User: Here is a 65-residue minibinder for a HEAT repeat domain-containing protein from Streptomyces.

Starting design: EVEEILKYLFDDYGVEIFFKYIKKFFEKNGFNPEEMEEFLQNLPKMSEKQLKKFIRQFIYQVLFQ

Target: MTEIRMAFTSDVDFELLLQHGRNEGWTAETTGESPIPSGEAAEDGAYFFSWRLDQGGSGRFVDDEVTEVKFFVFSGEVKTSTITRFRQSFPTATYKEFLDRVANDVPHEDQDRALEMIGAIAPRTYTDAVYEFVSRGLDGDTASVRTAAISAVMQLSWREFREPLKRVADHDPDPNNRAYATNTLYSLPQG

The predicted pose of the binder on its target:
Amino acid sequence: MTEIRMAFTSDVDFELLLQHGRNEGWTAETTGESPIPSGEAAEDGAYFFSWRLDQGGSGRFVDDEVTEVKFFVFSGEVKTSTITRFRQSFPTATYKEFLDRVANDVPHEDQDRALEMIGAIAPRTYTDAVYEFVSRGLDGDTASVRTAAISAVMQLSWREFREPLKRVADHDPDPNNRAYATNTLYSLPQG
Amino acid sequence: EVEEILKYLFDDYGVEIFFKYIKKFFEKNGFNPEEMEEFLQNLPKMSEKQLKKFIRQFIYQVLFQ
């Protein structure tokens, strides 16, 4: 198993998360470097917190303040029982569970959050179902939904998104989206 | 003007880091001066929320991938 990502579906009490790690015998690590330059984030709060698990795997809590998504990543050698106990204590959804739920009648205002969440928790490797979901968002009814789809494209960084993203860059009626898509396209890997 | 927007969102050190990584990114991928200029000119054309998302994800991918 290389990686399992899951979104928290309810409020996260970070102290309870730390307590869970202690109860499980996880070794806390110093927080890794923030993806945002640290000079501005002088306050406190790690934007993520990592543990080493007993079997050589790792766990990472991420609180993405910009996308407003909180998620957890298990990586490497992690037993299924460890993941099961974690999920018994903390309500979470995998990307498959989330896509299944979204297939049932999601309101317009929730589509933005769904796209941001999929960007955070989908596998980092190409996946047809995720590609179809995000591509539909790129053709969404509102500028806000299309913005969230561009954000998901940026997070996934799949070259397969180049063609639909170029349509947004060239033709989206919202000039903010055209600029955002253009620069996101520049940052995608070449074919 | 682009620098002023970035300084509002980030401190001076963060702005320096961002431009350093963009320059390296463009050199690595062989972008010509016109492409670099378009990239920079698009930054203020994004909404503030879009720009924050773009900058954060760009730095994250460049630094931690």

How does it sit?

Advisor: All structures and binding effects discussed here are computed, not measured. The binder mainly uses its third and fourth helices. The third lies against the target helix bearing Ala179, Asn183 and Tyr186. The fourth runs past target Thr147, Tyr180 and Met154, and makes salt bridges to target Asp64 and Glu116. This design is our first template, meaning the best so far, against which each candidate is compared.

User: What does swapping binder Gln50 to Ala do?

Advisor: Gln50, in the fourth helix, hydrogen-bonds to target Thr147 and Asn177 and rests against Asn176 and Tyr180. With Ala, predicted binding is weaker. Only the Tyr180 contact remains, so the lost hydrogen bonds probably matter.

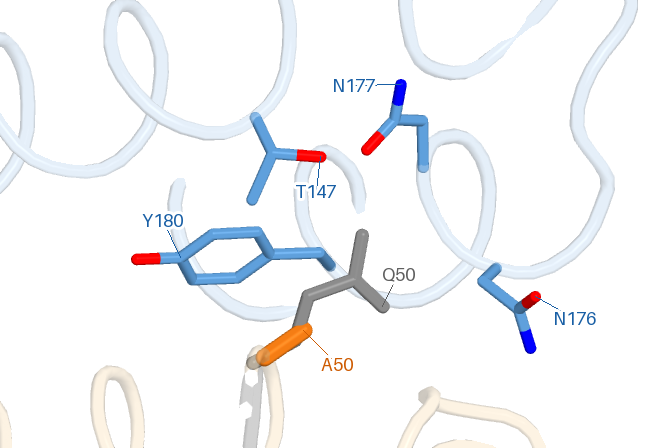
Binder Gln50 to Ala, with the old side chain in gray, the new in orange, and target Thr147, Asn176, Asn177 and Tyr180 in blue. The close-ups each come from a single predicted structure, whose polar contacts are dashed; a bond that most other predictions lack is treated as absent in the text.

User: What about Glu35 to Leu with Glu38 to Pro?

Advisor: Both third-helix glutamates touch target Tyr186, and Glu38 hydrogen-bonds to it. This candidate ranks far worse and has no reliable placement on the target. Proline may disrupt the helix as well as remove that bond, but the two swaps cannot be judged separately.

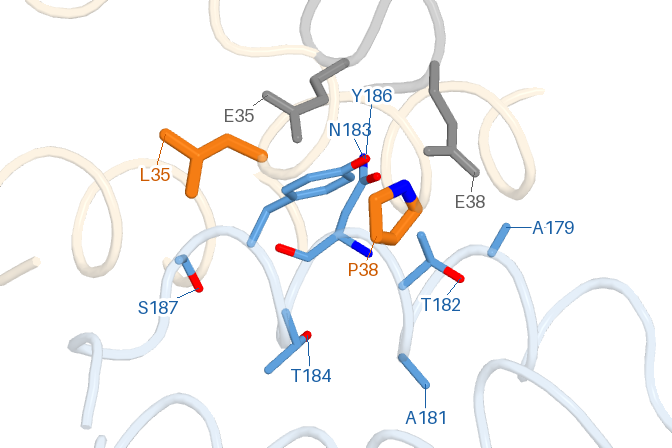
Binder Glu35 to Leu and Glu38 to Pro, overlaid on the template's pose near target Asn183 and Tyr186.

User: And Glu38 to Ser, Phe54 to Ile and Arg56 to Tyr?

Advisor: Glu38 bonds to target Tyr186. In the fourth helix, Phe54 sits against target Met154, Tyr180 and Asn183, while Arg56 pairs with target Asp64 and touches Val66. The candidate is expected to be a much weaker binder. Ser38 only grazes Tyr186, Ile54 keeps the same neighbors, and Tyr56 meets target Asp44, Gly45 and Val66 without the salt bridge. The binder shifts, also losing hydrogen bonds to target Thr147 and Asn176. Losing several polar anchors could explain the drop.

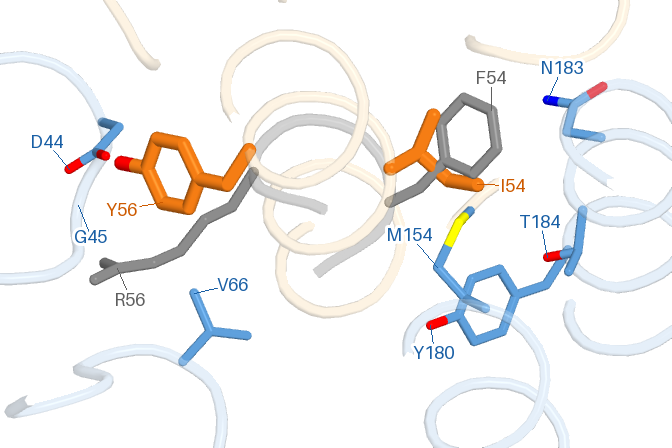
Binder Arg56 to Tyr and Phe54 to Ile, with target Asp44, Val66, Met154 and Tyr180.

User: How does Met46 to Trp with Lys53 to Gln fare?

Advisor: Met46, in the loop before the fourth helix, nestles against target Ala179, Tyr180 and Asn183. Lys53, on that helix, touches target Val66 and forms the Glu116 salt bridge. The pair is predicted to be very damaging, and no trustworthy complex emerges. Tryptophan may be too bulky here, though either swap could be responsible.

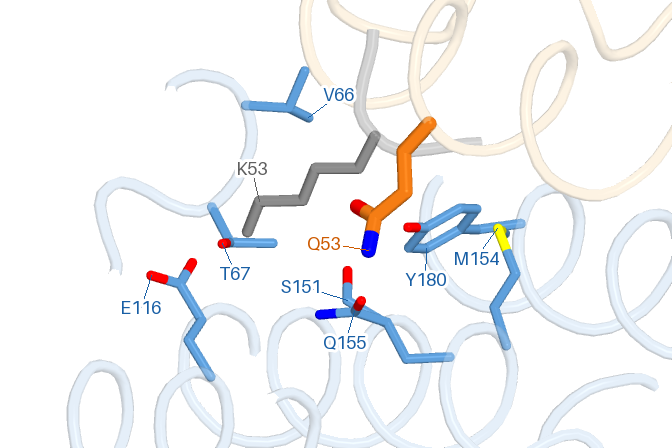
Binder Lys53 to Gln, with target Val66, Thr67 and Glu116.

User: What if Gln50 goes to Leu?

Advisor: That replaces the amide bonded to target Thr147 and Asn177. Predicted binding is far weaker, with the binder's position left uncertain. Leucine is about glutamine's size but cannot make those bonds. Together with the alanine result, this suggests the site needs a polar partner.

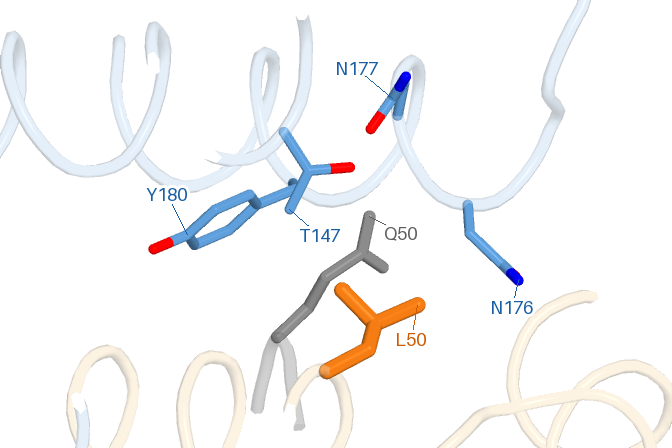
Binder Gln50 to Leu, with target Thr147, Asn176, Asn177 and Tyr180.

User: And Phe54 to Met?

Advisor: The ring lies against target Met154, Tyr180 and Asn183. This swap is predicted to be tolerated, with no real gain, so the template stays. Methionine reaches the same three residues, suggesting a ring is not essential. Elsewhere, binder Lys52 and Phe64 pick up contacts, while binder Gln61 loses its hydrogen bond.

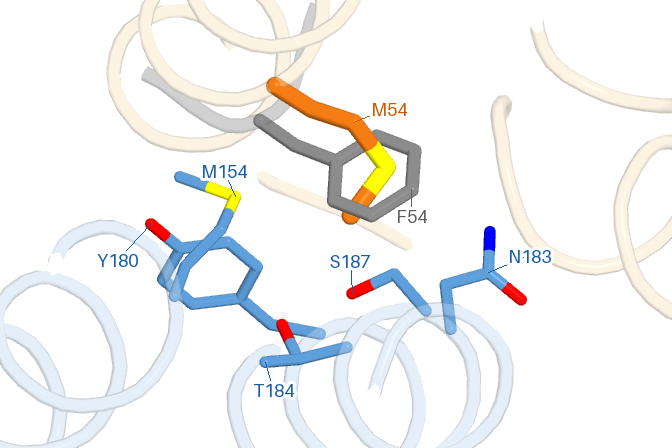
Binder Phe54 to Met, with target Met154, Tyr180 and Asn183.

User: What about Phe39 to Ser, Met46 to Tyr and Arg56 to Leu?

Advisor: Phe39, in the third helix, leans on target Asn183 and Tyr186, with its backbone bonded to Asn183. Met46 covers target Ala179, Tyr180 and Asn183, and Arg56 pairs with target Asp64. Together the swaps are predicted to weaken binding greatly. No dependable pose shows why, but losing a ring and a salt bridge while enlarging residue 46 may be too much.

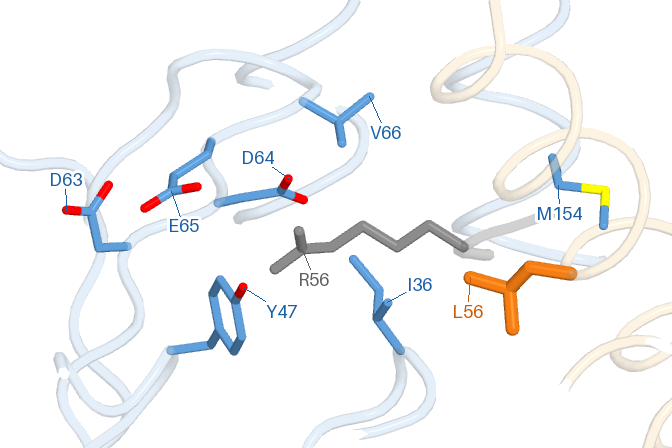
Binder Arg56 to Leu, overlaid on the template's pose near target Ile36, Asp64 and Val66.

User: How about Tyr8 to Arg, Lys53 to Phe and Gln61 to Lys?

Advisor: Tyr8, in the first helix, has no lasting target contact. Lys53 meets target Val66 and Glu116, and Gln61, further along the fourth helix, bonds to the backbone of target Met154. This candidate ranks better and becomes the template. Phe53 spreads over target Val66, Thr67, Ser151 and Gln155, while binder Lys49 takes over the Glu116 salt bridge. Lys61 touches target Met154 and Ser187 and hydrogen-bonds to Ser157. Arg8 stays off the interface. Broader packing with the charge pairing preserved is a plausible reason, though no one swap can be credited.

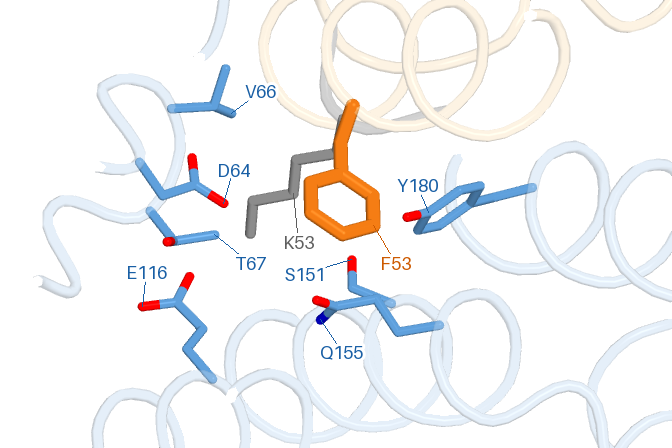
Binder Lys53 to Phe, with target Val66, Thr67, Glu116, Ser151 and Gln155.

User: What does Phe54 to Asn do?

Advisor: Phe54 still contacts target Met154, Tyr180 and Asn183. Predicted binding is about the same, and the template keeps Phe. Asn54 touches Tyr180 and hydrogen-bonds to Asn183, while binder Phe26 and Phe58 now reach target Tyr186. These gains may offset the lost ring.

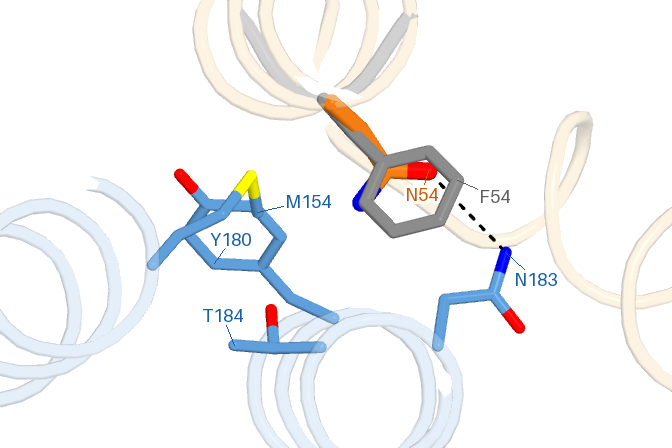
Binder Phe54 to Asn, with target Met154, Tyr180 and Asn183.

User: And Phe53 to Ile?

Advisor: Phe53 covers target Val66, Thr67, Ser151 and Gln155. The candidate ranks about level with the template and is not adopted. Isoleucine retains Val66 and Ser151, so nonpolar packing on those may be enough.

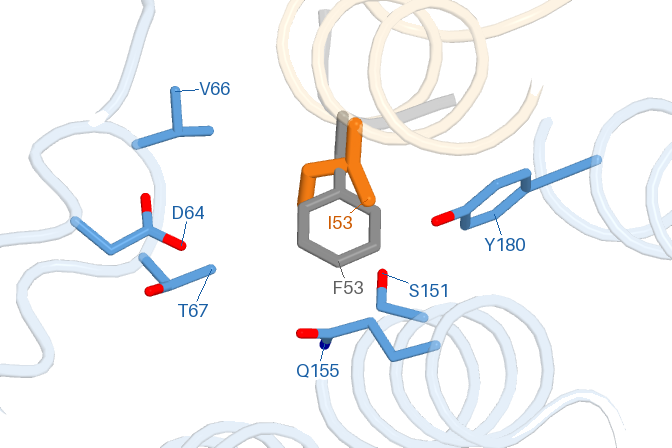
Binder Phe53 to Ile, with target Val66, Thr67, Ser151 and Gln155.

User: What happens with Phe39 to Tyr?

Advisor: Phe39 rests on target Asn183 and Tyr186 and bonds to Asn183 through its backbone. The swap is predicted to strengthen binding and enters the template. Tyrosine keeps the same contacts, with no new hydrogen bond to the target. Binder Phe53 gains target Met154, while binder Phe25, Lys45 and Lys61 lose some packing. The contacts do not clearly explain the gain.

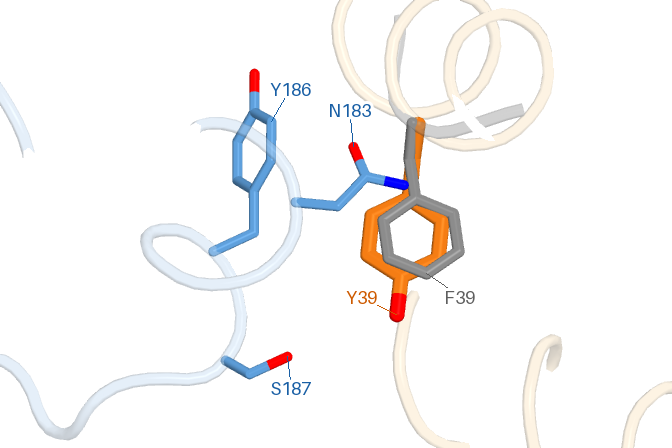
Binder Phe39 to Tyr, with target Asn183, Tyr186 and Ser187.

User: What about Phe53 to Leu with Phe54 to Tyr?

Advisor: Phe53 spans target Val66, Thr67, Ser151, Met154 and Gln155, and Phe54 meets target Met154, Tyr180 and Asn183. This candidate ranks far worse and cannot be placed with any certainty. Since Ile is tolerated at 53, and Met and Asn at 54, crowding by the larger tyrosine is one possibility, but neither swap appears alone.

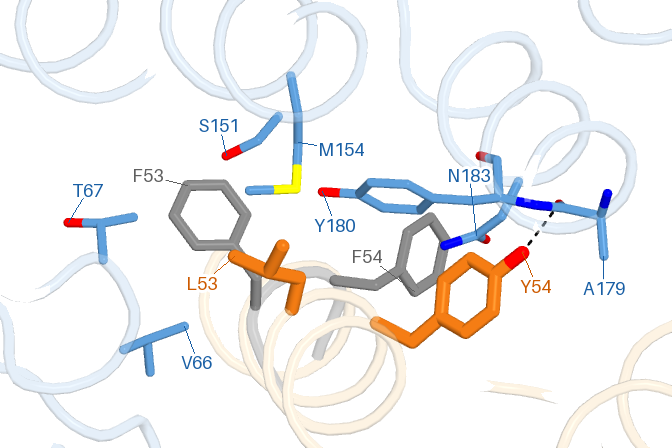
Binder Phe53 to Leu and Phe54 to Tyr, with target Val66, Met154, Tyr180 and Asn183.

User: And Gly14 to Gln with Val62 to Met?

Advisor: Neither Gly14, in the second helix, nor Val62, in the fourth, contacts the target consistently. The candidate is expected to be a stronger binder, and both swaps join the template. Gln14 just brushes target Ser38, and Met62 makes no lasting contact, so the interface explains little. Both new residues generally suit helices better, which might steady the fold.

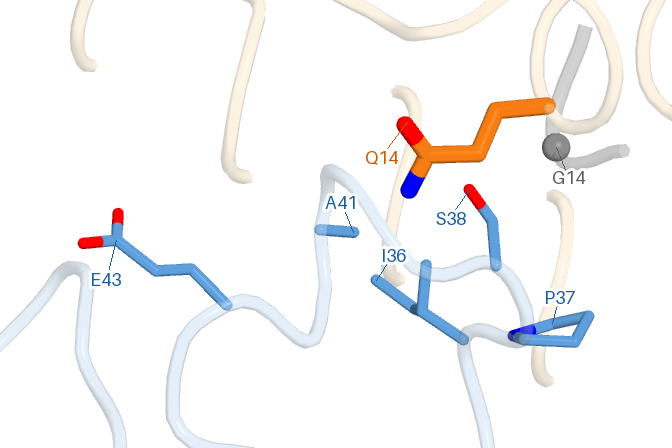
Binder Gly14 to Gln, with target Ile36, Pro37 and Ser38.

User: How does Asn29 to Lys do?

Advisor: Asn29, in the second helix, has no regular target partner. Predicted binding is essentially unchanged, so the template stands. Lysine reaches target Ser187 and bonds to the backbone of target Leu188. At this edge, the new bond may only repay the cost of ordering a flexible side chain.

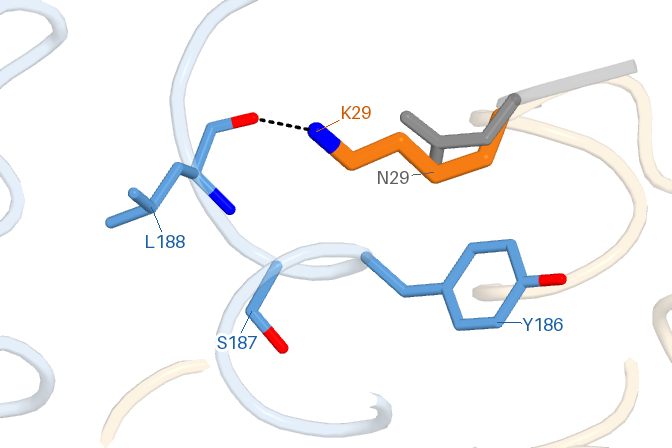
Binder Asn29 to Lys, with target Tyr186, Ser187 and Leu188.

User: And Lys24 to Ile?

Advisor: Lys24, also in the second helix, sits off the interface. The swap is predicted to be tolerated but is not carried forward. Isoleucine does not engage the target either, which probably explains the lack of effect.

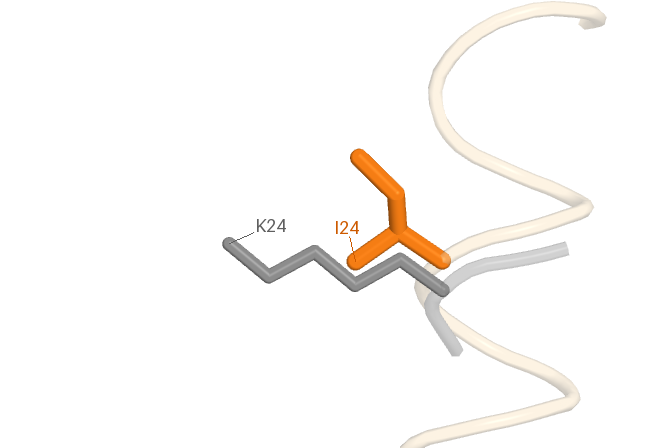
Binder Lys24 to Ile, with no target residue near enough to draw.

User: What about Lys23 to Glu, Lys28 to Gln and Ser47 to Thr?

Advisor: The two second-helix lysines have no stable target contact, and Ser47, in the loop before the fourth helix, skims target Asn176. The candidate ranks about the same, leaving the template as it is. Thr47 settles against Asn176, apparently too small a change to matter, and Glu23 and Gln28 remain off the interface.

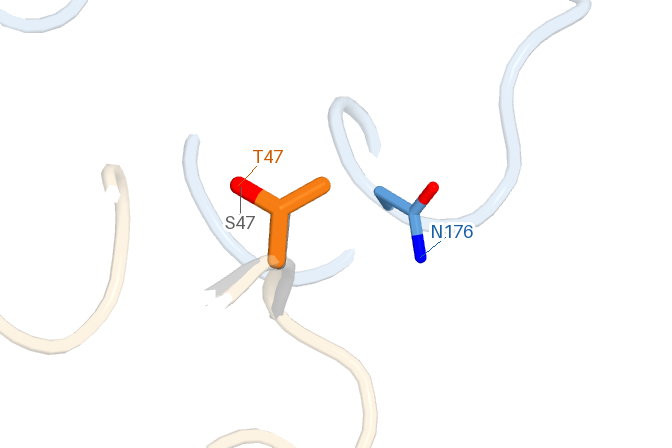
Binder Ser47 to Thr, with target Asn176.

User: Which design is best overall?

Advisor: The current template, which ranks far better than the start. It carries Tyr8 to Arg, Gly14 to Gln, Phe39 to Tyr, Lys53 to Phe, Gln61 to Lys and Val62 to Met, and its interface is predicted with confidence.

Its sequence: EVEEILKRLFDDYQVEIFFKYIKKFFEKNGFNPEEMEEYLQNLPKMSEKQLKFFIRQFIYKMLFQ

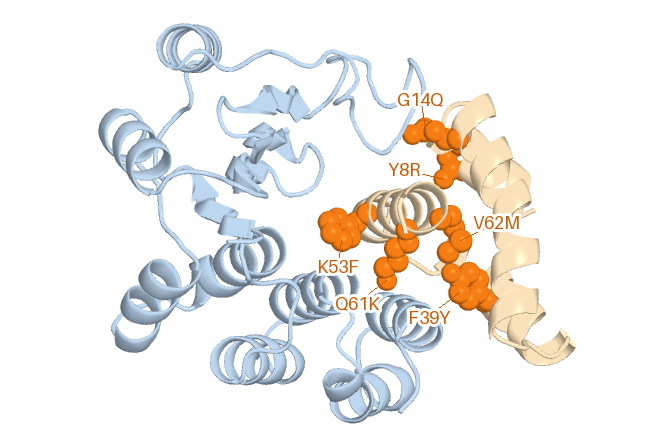
The final complex, with the target in pale blue, the binder in pale orange, and side chains that differ from the start as orange spheres.

User: So what does this target want from a binder?

Advisor: The predictions favor polar anchors around a well-packed center. Binder position 50 prefers Gln, bonded to target Thr147 and Asn177, over nonpolar Ala or Leu. At 39, Tyr does better than Phe against target Asn183 and Tyr186. Position 53 accepts Phe or Ile over target Val66 and Ser151, with binder Lys49 available to pair with target Glu116. Position 54 takes Phe, Met or Asn beside target Tyr180 and Asn183.

The best design also has binder Glu38 bonded to target Tyr186, Met46 against target Ala179 and Tyr180, Arg56 paired with target Asp64, and Lys61 bonded to target Ser157, though none is varied alone. Helix-friendly residues outside the main interface may help too.

On the weaker evidence of combined swaps, the predictions argue against proline in the third helix, large aromatics at 46, Leu53 paired with Tyr54, and stripping the polar anchors at 38 and 56. Extra contacts at the edge, as at 29 and 47, bring no clear predicted benefit.